# Substitutions in an antibody Fv against an AlpA family regulator

The target is an AlpA family transcriptional regulator from Paracoccaceae.

Target sequence: MDKNRLLSRDEVAEIYGISKRFLETAAMRDASPPAVRLGHRTVRYRVADIEAWIEAQTGTTTDRSGSG

Starting Fv, with each chain numbered sequentially: VH: QVQLQESGPGLVAPSQSLSITCTVSGFSLSEYVINWVRQPPGKGLEWLGMIDVKGQAVYNSALKSRLSISKDNSKSQVFLKMNSLHTDDTARYYCARQDDTYLDYWGQGTTLTVSS VL: DIVLTQSPASLSASVGETVTITCRASGNLYKSLAWYQQKQGKSPQLLVYYASKLADGVPSRFSGSGSGTQYSLKINSLQPDDFGSYYCQHEYDGLFTFGGGTKLEIK

Folding the sequences together gives this model.
């Protein structure tokens, strides 16, 4: 997949298995994936950024409750 | 109560420029992306471009050199300009509100005829 | 870069019949596909988003399905008000692409 592609929350859930609800609530956590906001209901995630964020999470064994 | 309404010149000569205004109500342009779509008579839908909440526009690459999209949030208006008109630009022009990856509300459209 | 190909280009059906319209994509859409209805002389209206979710106010006799490169819109118990054109749509990096459309005529 093109690493510069911008994905919707539903697409991230379909491709990477990260739930839409987790993405919607991630702004309340310091460890949220980077997002591009085009509008109120138009939020996108760059493939490279999502994959880098996922990789960073695999190094964290105890920090699932929003520490960053 | 969400509404979008296009207004434009109706009839324009070739080589001149088009200016169409989309006036919105029931929502804020500071919150929603607006897209422009056209439809030639008897033909399908062609996406022209969009403007995001920060005022940044993205255009159909085939038309980019001739298109300009801007807006005025305080007037609830979005503007489509197209230069160097051809008869092939004859179409109904729509503005539409974006929700996520789709267009949930459309204006009624305004017809542009390009004829000499 | 994504091309959406709809079939059939047109069809006729009687009130009460069930019809299916298809949309084939040149690449995987990951279910990011919408359907629109356009009645003659009117603007398009959203019917389905994310392949299978009905927009508000859309009757349950409409249903969308599909994954990957193959998507369908099914209309059960066709009503006189259902005639018009139907378009599929995908968004890719802010760019919108529409299928060529399917014209549905009701006898």
């Amino acid at each position: 997949m093109d690493k510069n592609r911008l994905l919707s929350r539903d697409e991230v859930a379909e491709i990477y298995g990260i739930s839409k609800r987790f993405l919607e609530t991630a702004a309340m956590r310091d460890a949220s994936p980077p997002a591009v906001r085009l509008g109120h209901r138009t939020v996108r995630y760059r493939v490279a950024d999502i994959e880098a964020w996922i990789e960073a999470q695999t190094g964290t064994t105890t920090d699932r409750s929003g520490s960053g | 109560q969400v509404q979008l309404q296009e207004s434009g010149p109706g009839l324009v000569a070739p080589s001149q420029s088009l200016s169409i205004t989309c006036t919105v109500s029931g929502f804020s342009l500071s919150e929603y992306v607006i897209n422009w779509v056209r439809q030639p008579p008897g033909k399908g839908l062609e996406w022209l471009g969009m403007i995001d909440v920060k005022g940044q526009a993205v255009y159909n690459s085939a038309l980019k050199s001739r298109l300009s999209i801007s807006k005025d949030n305080s007037k609830s208006q979005v503007f489509l300009k197209m230069n160097s008109l051809h008869t092939d630009d004859t179409a109904r022009y729509y503005c539409a509100r974006q929700d996520d990856t789709y267009l949930d509300y459309w204006g009624q459209g305004t017809t542009l005829t390009v004829s000499s | 870069d994504i091309v959406l190909t709809q079939s059939p280009a047109s069809l006729s059906a009687s009130v009460g019949e069930t019809v299916t319209i298809t949309c084939r994509a040149s690449g995987n859409l990951y279910k990011s596909l919408a359907w629109y209805q356009q009645k003659q002389g009117k603007s398009p209206q959203l019917l389905v988003y994310y392949a299978s979710k009905l927009a508000d106010g859309v009757p349950s006799r409409f249903s969308g399905s599909g994954s990957g490169t193959q998507y369908s819109l099914k209309i059960n118990s066709l009503q006189p008000d259902d005639f018009g054109s139907y378009y599929c749509q995908h968004e890719y990096d802010g760019l919108f692409t529409f299928g060529g459309g399917t014209k549905l005529e009701i006898k």

All structures and outcomes here come from comparing computed models, and none is measured.

## Light-chain D93W

Q: Light-chain D93, in CDR-L3, rests against target R5 and hydrogen-bonds to the backbone of target L6. After D93W, is the binder predicted to attach better?

A: No, it is predicted to attach less well, so the starting Fv remains the working design. Tryptophan lies across target N4, R5 and L6 but loses the hydrogen bond, and light-chain Y30 loses contact with target E14. The added surface apparently cannot repay these losses.

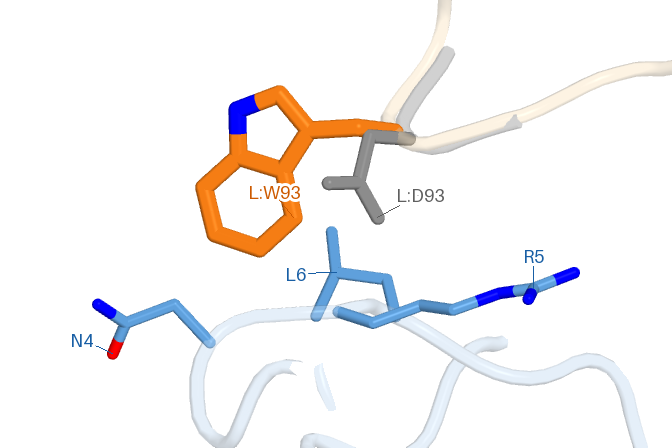
Light-chain D93W beside target N4, R5 and L6, with the old side chain gray, the new one orange and target residues blue. The close-ups each come from a single predicted structure, whose polar contacts are dashed; only those that persist from model to model count as bonds in the text.

## Heavy-chain D99E

Q: Heavy-chain D99, in CDR-H3, touches target R41 and forms a salt bridge with it. Is D99E predicted to strengthen or weaken binding?

A: It is predicted to weaken it. Glutamate keeps both interactions, while light-chain E91 comes close to the like-charged target E11. The longer acid may shift the fit unfavorably.

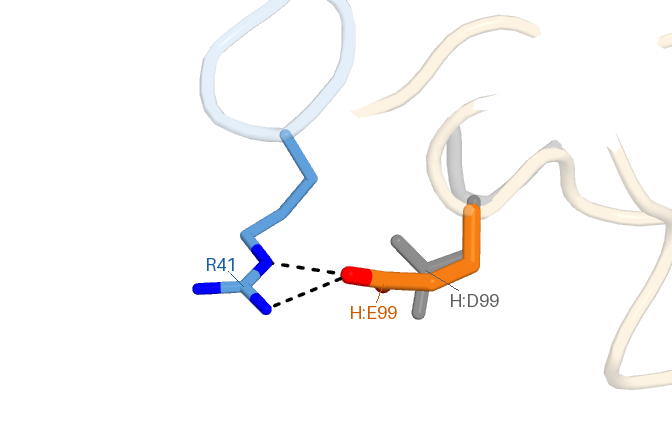
Heavy-chain D99E with target R41.

## Heavy-chain Y32W

Q: Heavy-chain Y32, in CDR-H1, leans on target R41. Does Y32W sacrifice predicted binding strength?

A: No, predicted strength is about preserved, and the working design keeps tyrosine. The larger ring reaches target H40 as well as R41, but that contact seems to add little.

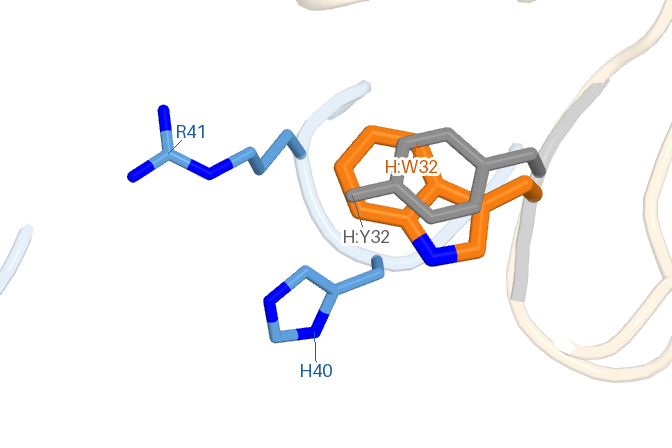
Heavy-chain Y32W with target H40 and R41.

## Light-chain Y30F

Q: Light-chain Y30, in CDR-L1, sits against target M1, E14 and I15. In what direction, if any, would Y30F move predicted binding?

A: It moves downward in the model. Phenylalanine touches the same residues, so the contacts do not explain the drop. The missing hydroxyl may matter at this partly polar patch.

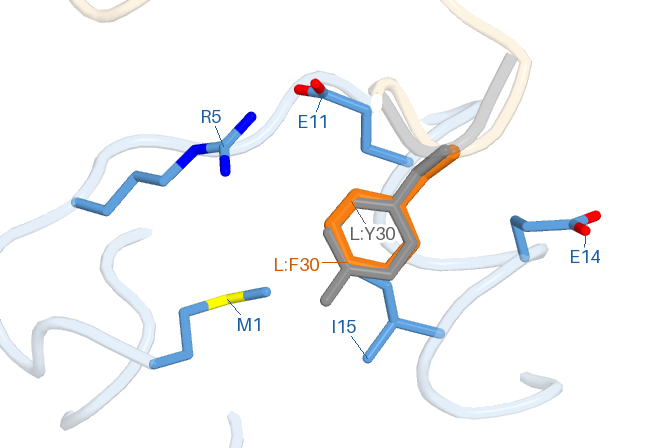
Light-chain Y30F among target M1, R5, E11, E14 and I15.

## Heavy-chain T101Y

Q: Heavy-chain T101, in CDR-H3, only grazes target S8 and R44. How should the T101Y mutant rank against the working design?

A: It ranks below it in predicted binding. Tyrosine merely brushes target D10 and R44, and light-chain Y50 loses its hydrogen bond to the target D10 backbone. The ring may disturb its surroundings without finding a useful seat.

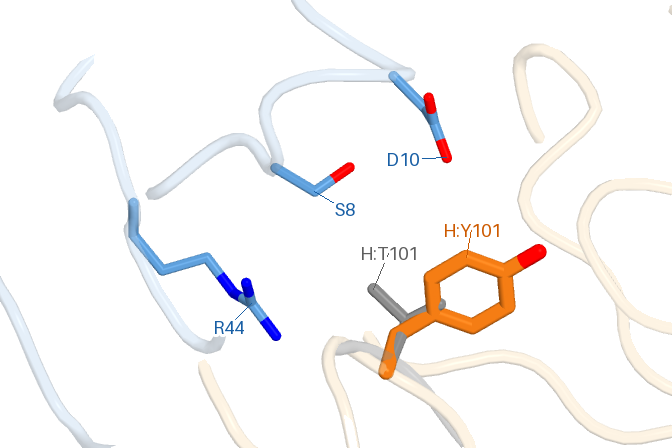
Heavy-chain T101Y near target S8, D10 and R44.

## Light-chain Y30H

Q: Light-chain Y30H puts a smaller, more polar ring where tyrosine meets target M1, E14 and I15. Does it enhance predicted binding?

A: No, it reduces predicted binding. Histidine holds target E14 and I15 but lets go of M1, and new heavy-chain contacts with target H40 and T42 do not compensate. Tyrosine probably covers the nonpolar part of this patch better.

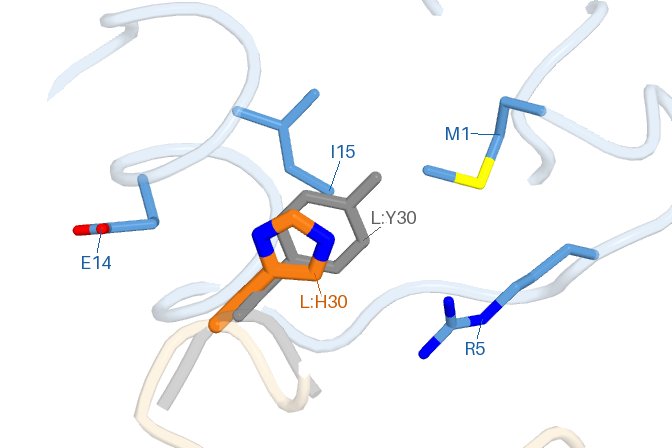
Light-chain Y30H with target M1, R5, E14 and I15.

## Heavy-chain D52F

Q: Heavy-chain D52, in CDR-H2, lies against target L38. Is the binder expected to attach better after D52F?

A: No, it is expected to attach less well. Phenylalanine still meets target L38, but heavy-chain D100 trades a backbone hydrogen bond with target R41 for one to T42, and light-chain Y50 loses its bond to target D10. Although a hydrophobic ring generally suits leucine, its bulk may unsettle the wider interface.

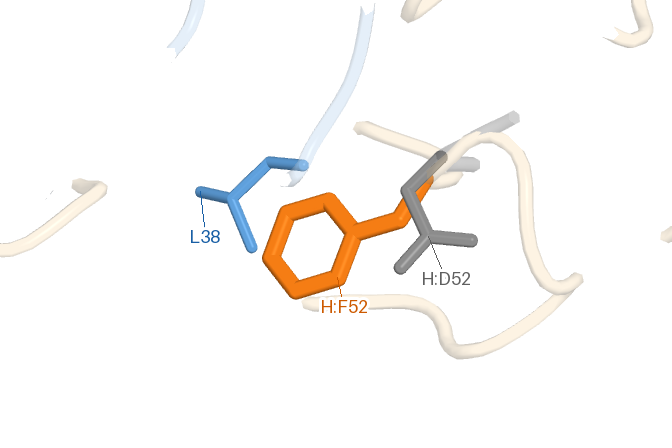
Heavy-chain D52F with target L38.

## Heavy-chain V33D

Q: Heavy-chain V33, in CDR-H1, nestles against target L38 and T42. Is V33D predicted to strengthen or weaken binding?

A: It is predicted to weaken it greatly. The mutant cannot be placed reliably on the target, so its contacts are unknown. A likely cause is the cost of burying a charge beside a leucine.

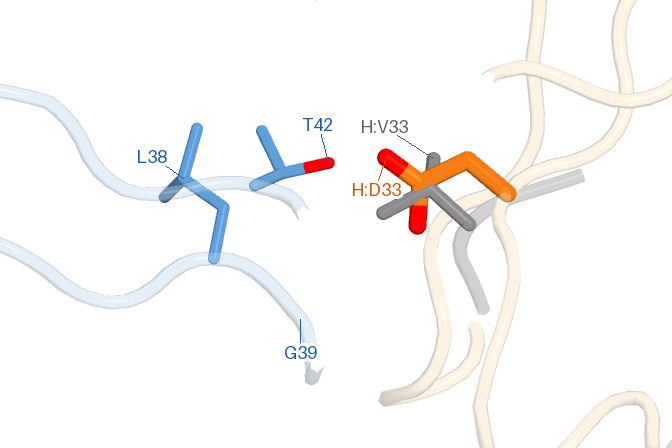
Heavy-chain V33D with target L38, G39 and T42.

## Heavy-chain Y102R

Q: Heavy-chain Y102, in CDR-H3, has no consistent contact with the target. Does Y102R sacrifice predicted binding strength?

A: No, predicted strength improves, and Y102R enters the working design. Arginine finds no regular partner either. Nearby, heavy-chain D100 gains a backbone hydrogen bond to target T42, while heavy-chain D99 loses its packing against target R41. The benefit may be indirect, through loop shape, but the contacts do not settle this.

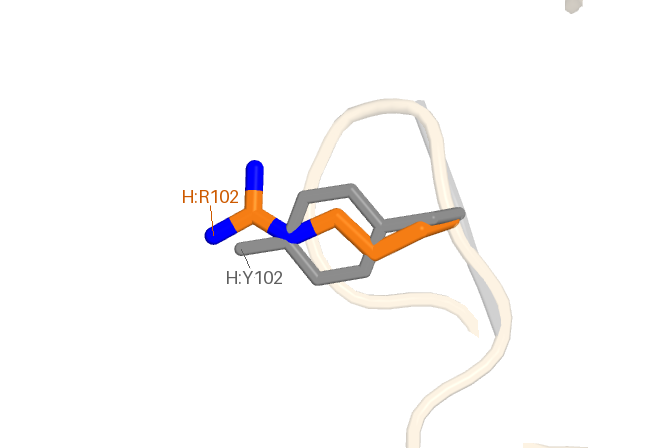
Heavy-chain Y102R, with no target residue near enough to draw.

## Light-chain Y50R

Q: Light-chain Y50, in CDR-L2, rests on target D10 and hydrogen-bonds to its backbone and to target E14. Which way, if any, would Y50R move predicted binding?

A: Predicted binding moves downward. Arginine stays against target D10 and forms a salt bridge with it, but tyrosine's hydrogen bonds disappear, as does the bond from light-chain S32 to target E11. The charge pair seems worth less than the network it replaces.

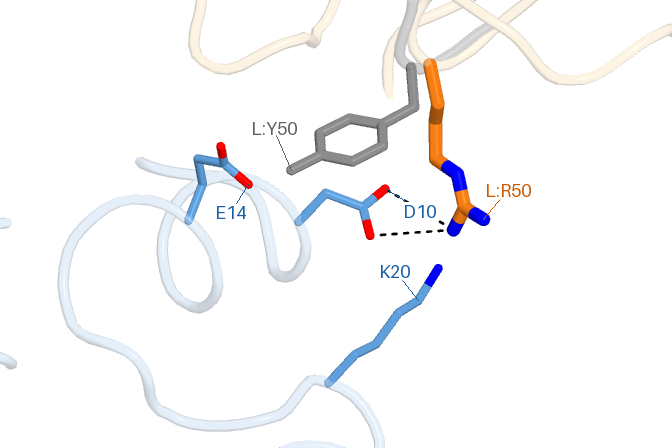
Light-chain Y50R with target D10, E14 and K20.

## Light-chain Y30Q

Q: Light-chain Y30Q replaces the ring that touches target M1, E14 and I15 with a flexible amide. How should this mutant rank against the working design?

A: It ranks far below it in predicted binding. Glutamine keeps target E14 and I15 but loses M1, and the hydrogen bond from light-chain S32 to target E11 goes too. Taken with phenylalanine and histidine, this suggests that the site favors both tyrosine's ring and its hydroxyl.

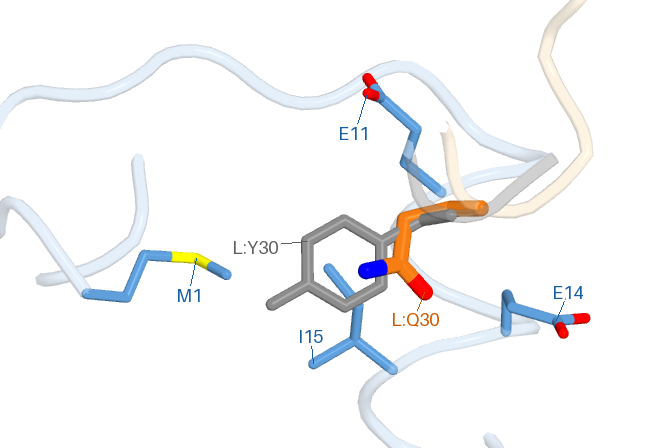
Light-chain Y30Q with target M1, E11, E14 and I15.

## Light-chain D93S

Q: Light-chain D93 still touches target R5 and hydrogen-bonds to the target L6 backbone. Does D93S enhance predicted binding?

A: Yes, it enhances predicted binding and joins heavy-chain Y102R in the working design. Serine gives up the packing against target R5 but keeps the hydrogen bond, and heavy-chain D52 regains contact with target L38. A small neutral side chain may make this bond without the cost of stripping water from a charge.

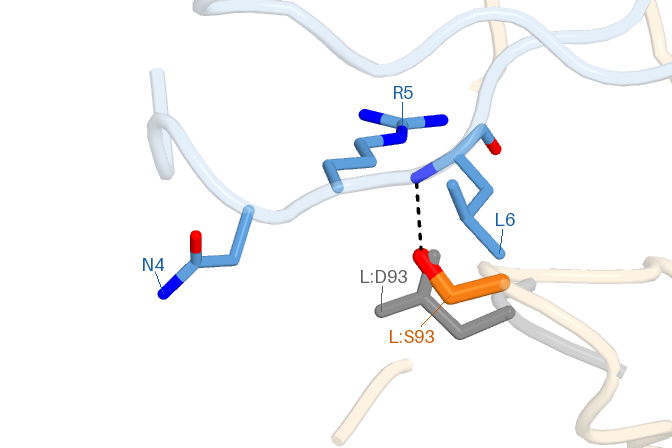
Light-chain D93S with target N4, R5 and L6.

## Light-chain S32R

Q: Light-chain S32, in CDR-L1, touches target E11 and hydrogen-bonds to it. After S32R, is the binder predicted to attach better?

A: No, it is predicted to attach far less well. Arginine forms a salt bridge with target E11 but also approaches the positive target R44, and light-chain K31 loses contact with target E14. Repulsion and crowding probably outweigh the new bridge.

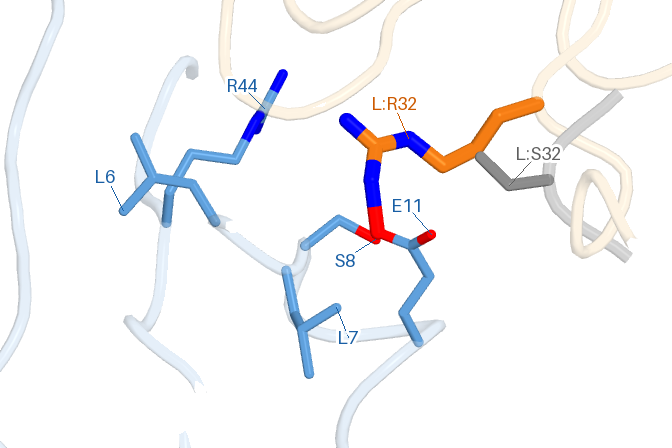
Light-chain S32R among target L6, L7, S8, E11 and R44.

## Heavy-chain Y32W in the current working design

Q: Heavy-chain Y32 now only skims target H40. In this setting, is Y32W predicted to strengthen or weaken binding?

A: Neither; predicted binding stays about the same, and tyrosine is retained. Tryptophan settles more fully against target H40, yet closer contact there again appears to count for little.

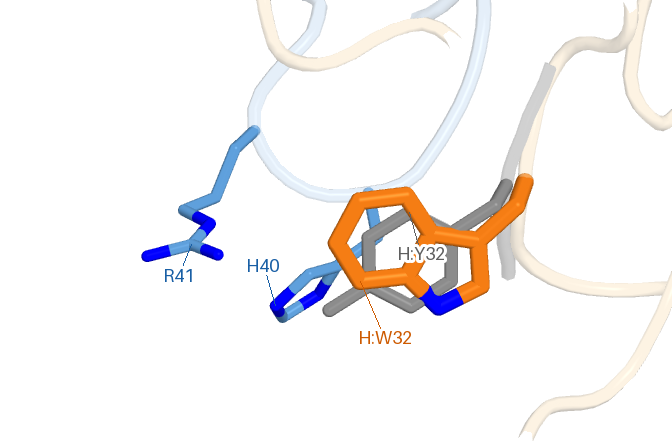
Heavy-chain Y32W beside target H40 and R41.

## Light-chain Y92K

Q: Light-chain Y92, in CDR-L3, lies along target R5. Does Y92K sacrifice predicted binding strength?

A: No, predicted strength is roughly preserved, though the substitution is not carried forward. Lysine keeps the contact despite sharing the positive charge of target R5, while light-chain E91 is no longer close to target E11. One repulsion may simply replace another.

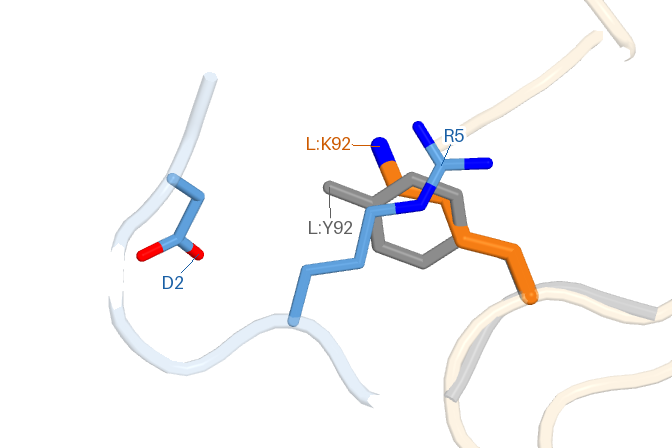
Light-chain Y92K with target D2 and R5.

## Light-chain S93E

Q: Light-chain S93 hydrogen-bonds to the backbone of target L6. In what direction, if any, would S93E move predicted binding?

A: Predicted binding falls sharply. Glutamate keeps the bond and presses against target R5 and L6, but it brings negative charge near target D2. Light-chain S32 also loses its hydrogen bond to target E11. The longer acid plausibly reaches a repulsion that aspartate and serine avoid.

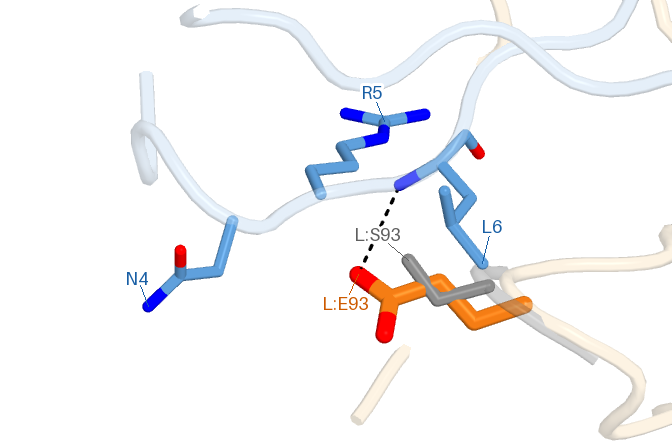
Light-chain S93E with target N4, R5 and L6.

## Light-chain G94I

Q: Light-chain G94, in CDR-L3, makes no lasting contact with the target. How should the G94I mutant rank against the working design?

A: It ranks above it in predicted binding and becomes the working design. Isoleucine fits against target L6, L38 and R44, and light-chain S93 now touches target R5, although light-chain S32 loses its hydrogen bond to target E11. The branched hydrocarbon likely fills a vacant space between the leucines and the arginine's stem.

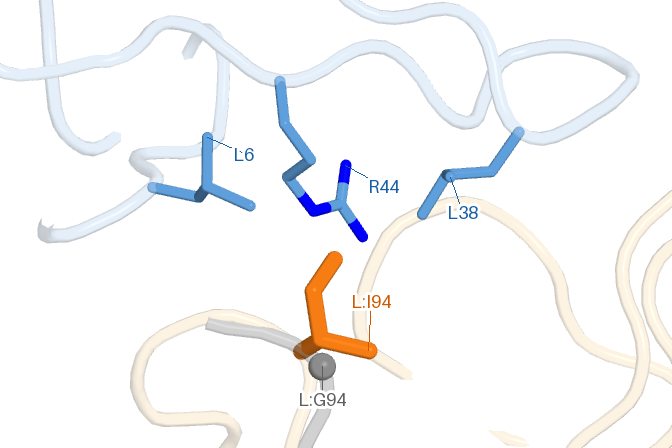
Light-chain G94I with target L6, L38 and R44.

## Light-chain S93A

Q: Light-chain S93 now combines contact with target R5 and a hydrogen bond to the target L6 backbone. Does S93A enhance predicted binding?

A: No, it reduces predicted binding, so serine stays. Alanine loses both interactions and only brushes target L6. Small size alone seems insufficient without the hydroxyl that makes the bond.

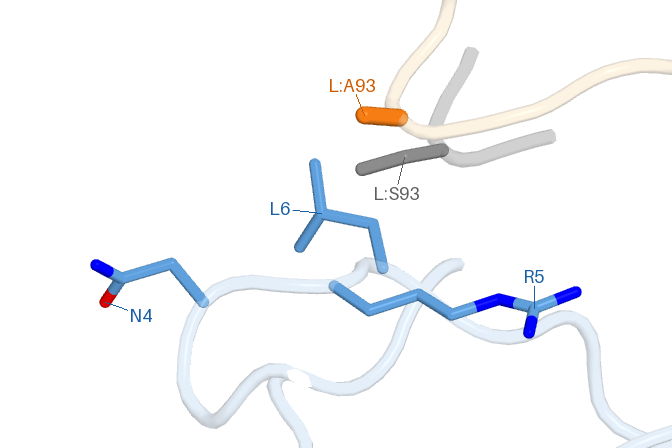
Light-chain S93A with target N4, R5 and L6.

## Heavy-chain Y102R + light-chain D93S + light-chain G94I

The best design overall carries these three substitutions. Its predicted binding is far better than that of the starting Fv, and its interface is modelled with confidence.

Final sequence: VH: QVQLQESGPGLVAPSQSLSITCTVSGFSLSEYVINWVRQPPGKGLEWLGMIDVKGQAVYNSALKSRLSISKDNSKSQVFLKMNSLHTDDTARYYCARQDDTRLDYWGQGTTLTVSS VL: DIVLTQSPASLSASVGETVTITCRASGNLYKSLAWYQQKQGKSPQLLVYYASKLADGVPSRFSGSGSGTQYSLKINSLQPDDFGSYYCQHEYSILFTFGGGTKLEIK

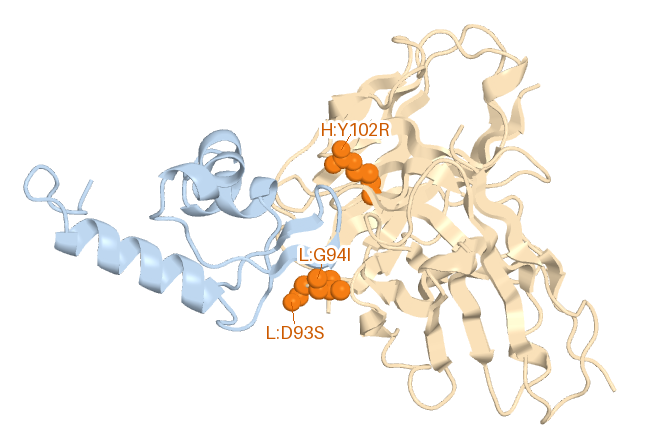
The whole final complex, with the target pale blue, the binder pale orange and the side chains that differ from the start as orange spheres.

## What this target wants from a binder

The predictions favor nonpolar side chains around target L38: heavy-chain V33 and V53, and light-chain I94, which also reaches target L6 and R44. The backbones of heavy-chain E31 and V53 hydrogen-bond to those of target H40 and L38. Acids meet the neighboring arginines, with heavy-chain D99 bridging to target R41, and heavy-chain D100 and light-chain E91 to target R44. At heavy-chain 99, the shorter acid is preferred.

Along the helical target residues D10, E11, E14 and I15, the models favor tyrosine at light-chain 30 and 50, and serine over arginine at light-chain 32. The target L6 backbone is best served by a small, neutral hydrogen-bonding partner, light-chain S93. Arginine is favored at heavy-chain 102 for unclear reasons, even though it ends up near the like-charged target R41. Heavy-chain 32 tolerates tryptophan and light-chain 92 tolerates lysine, without predicted gain.

The predictions argue against an acid at heavy-chain 33, a long acid near target D2, and bulky rings at heavy-chain 52, heavy-chain 101 or light-chain 93. They also discourage arginine at light-chain 32 or 50, where a new salt bridge comes at the expense of existing contacts.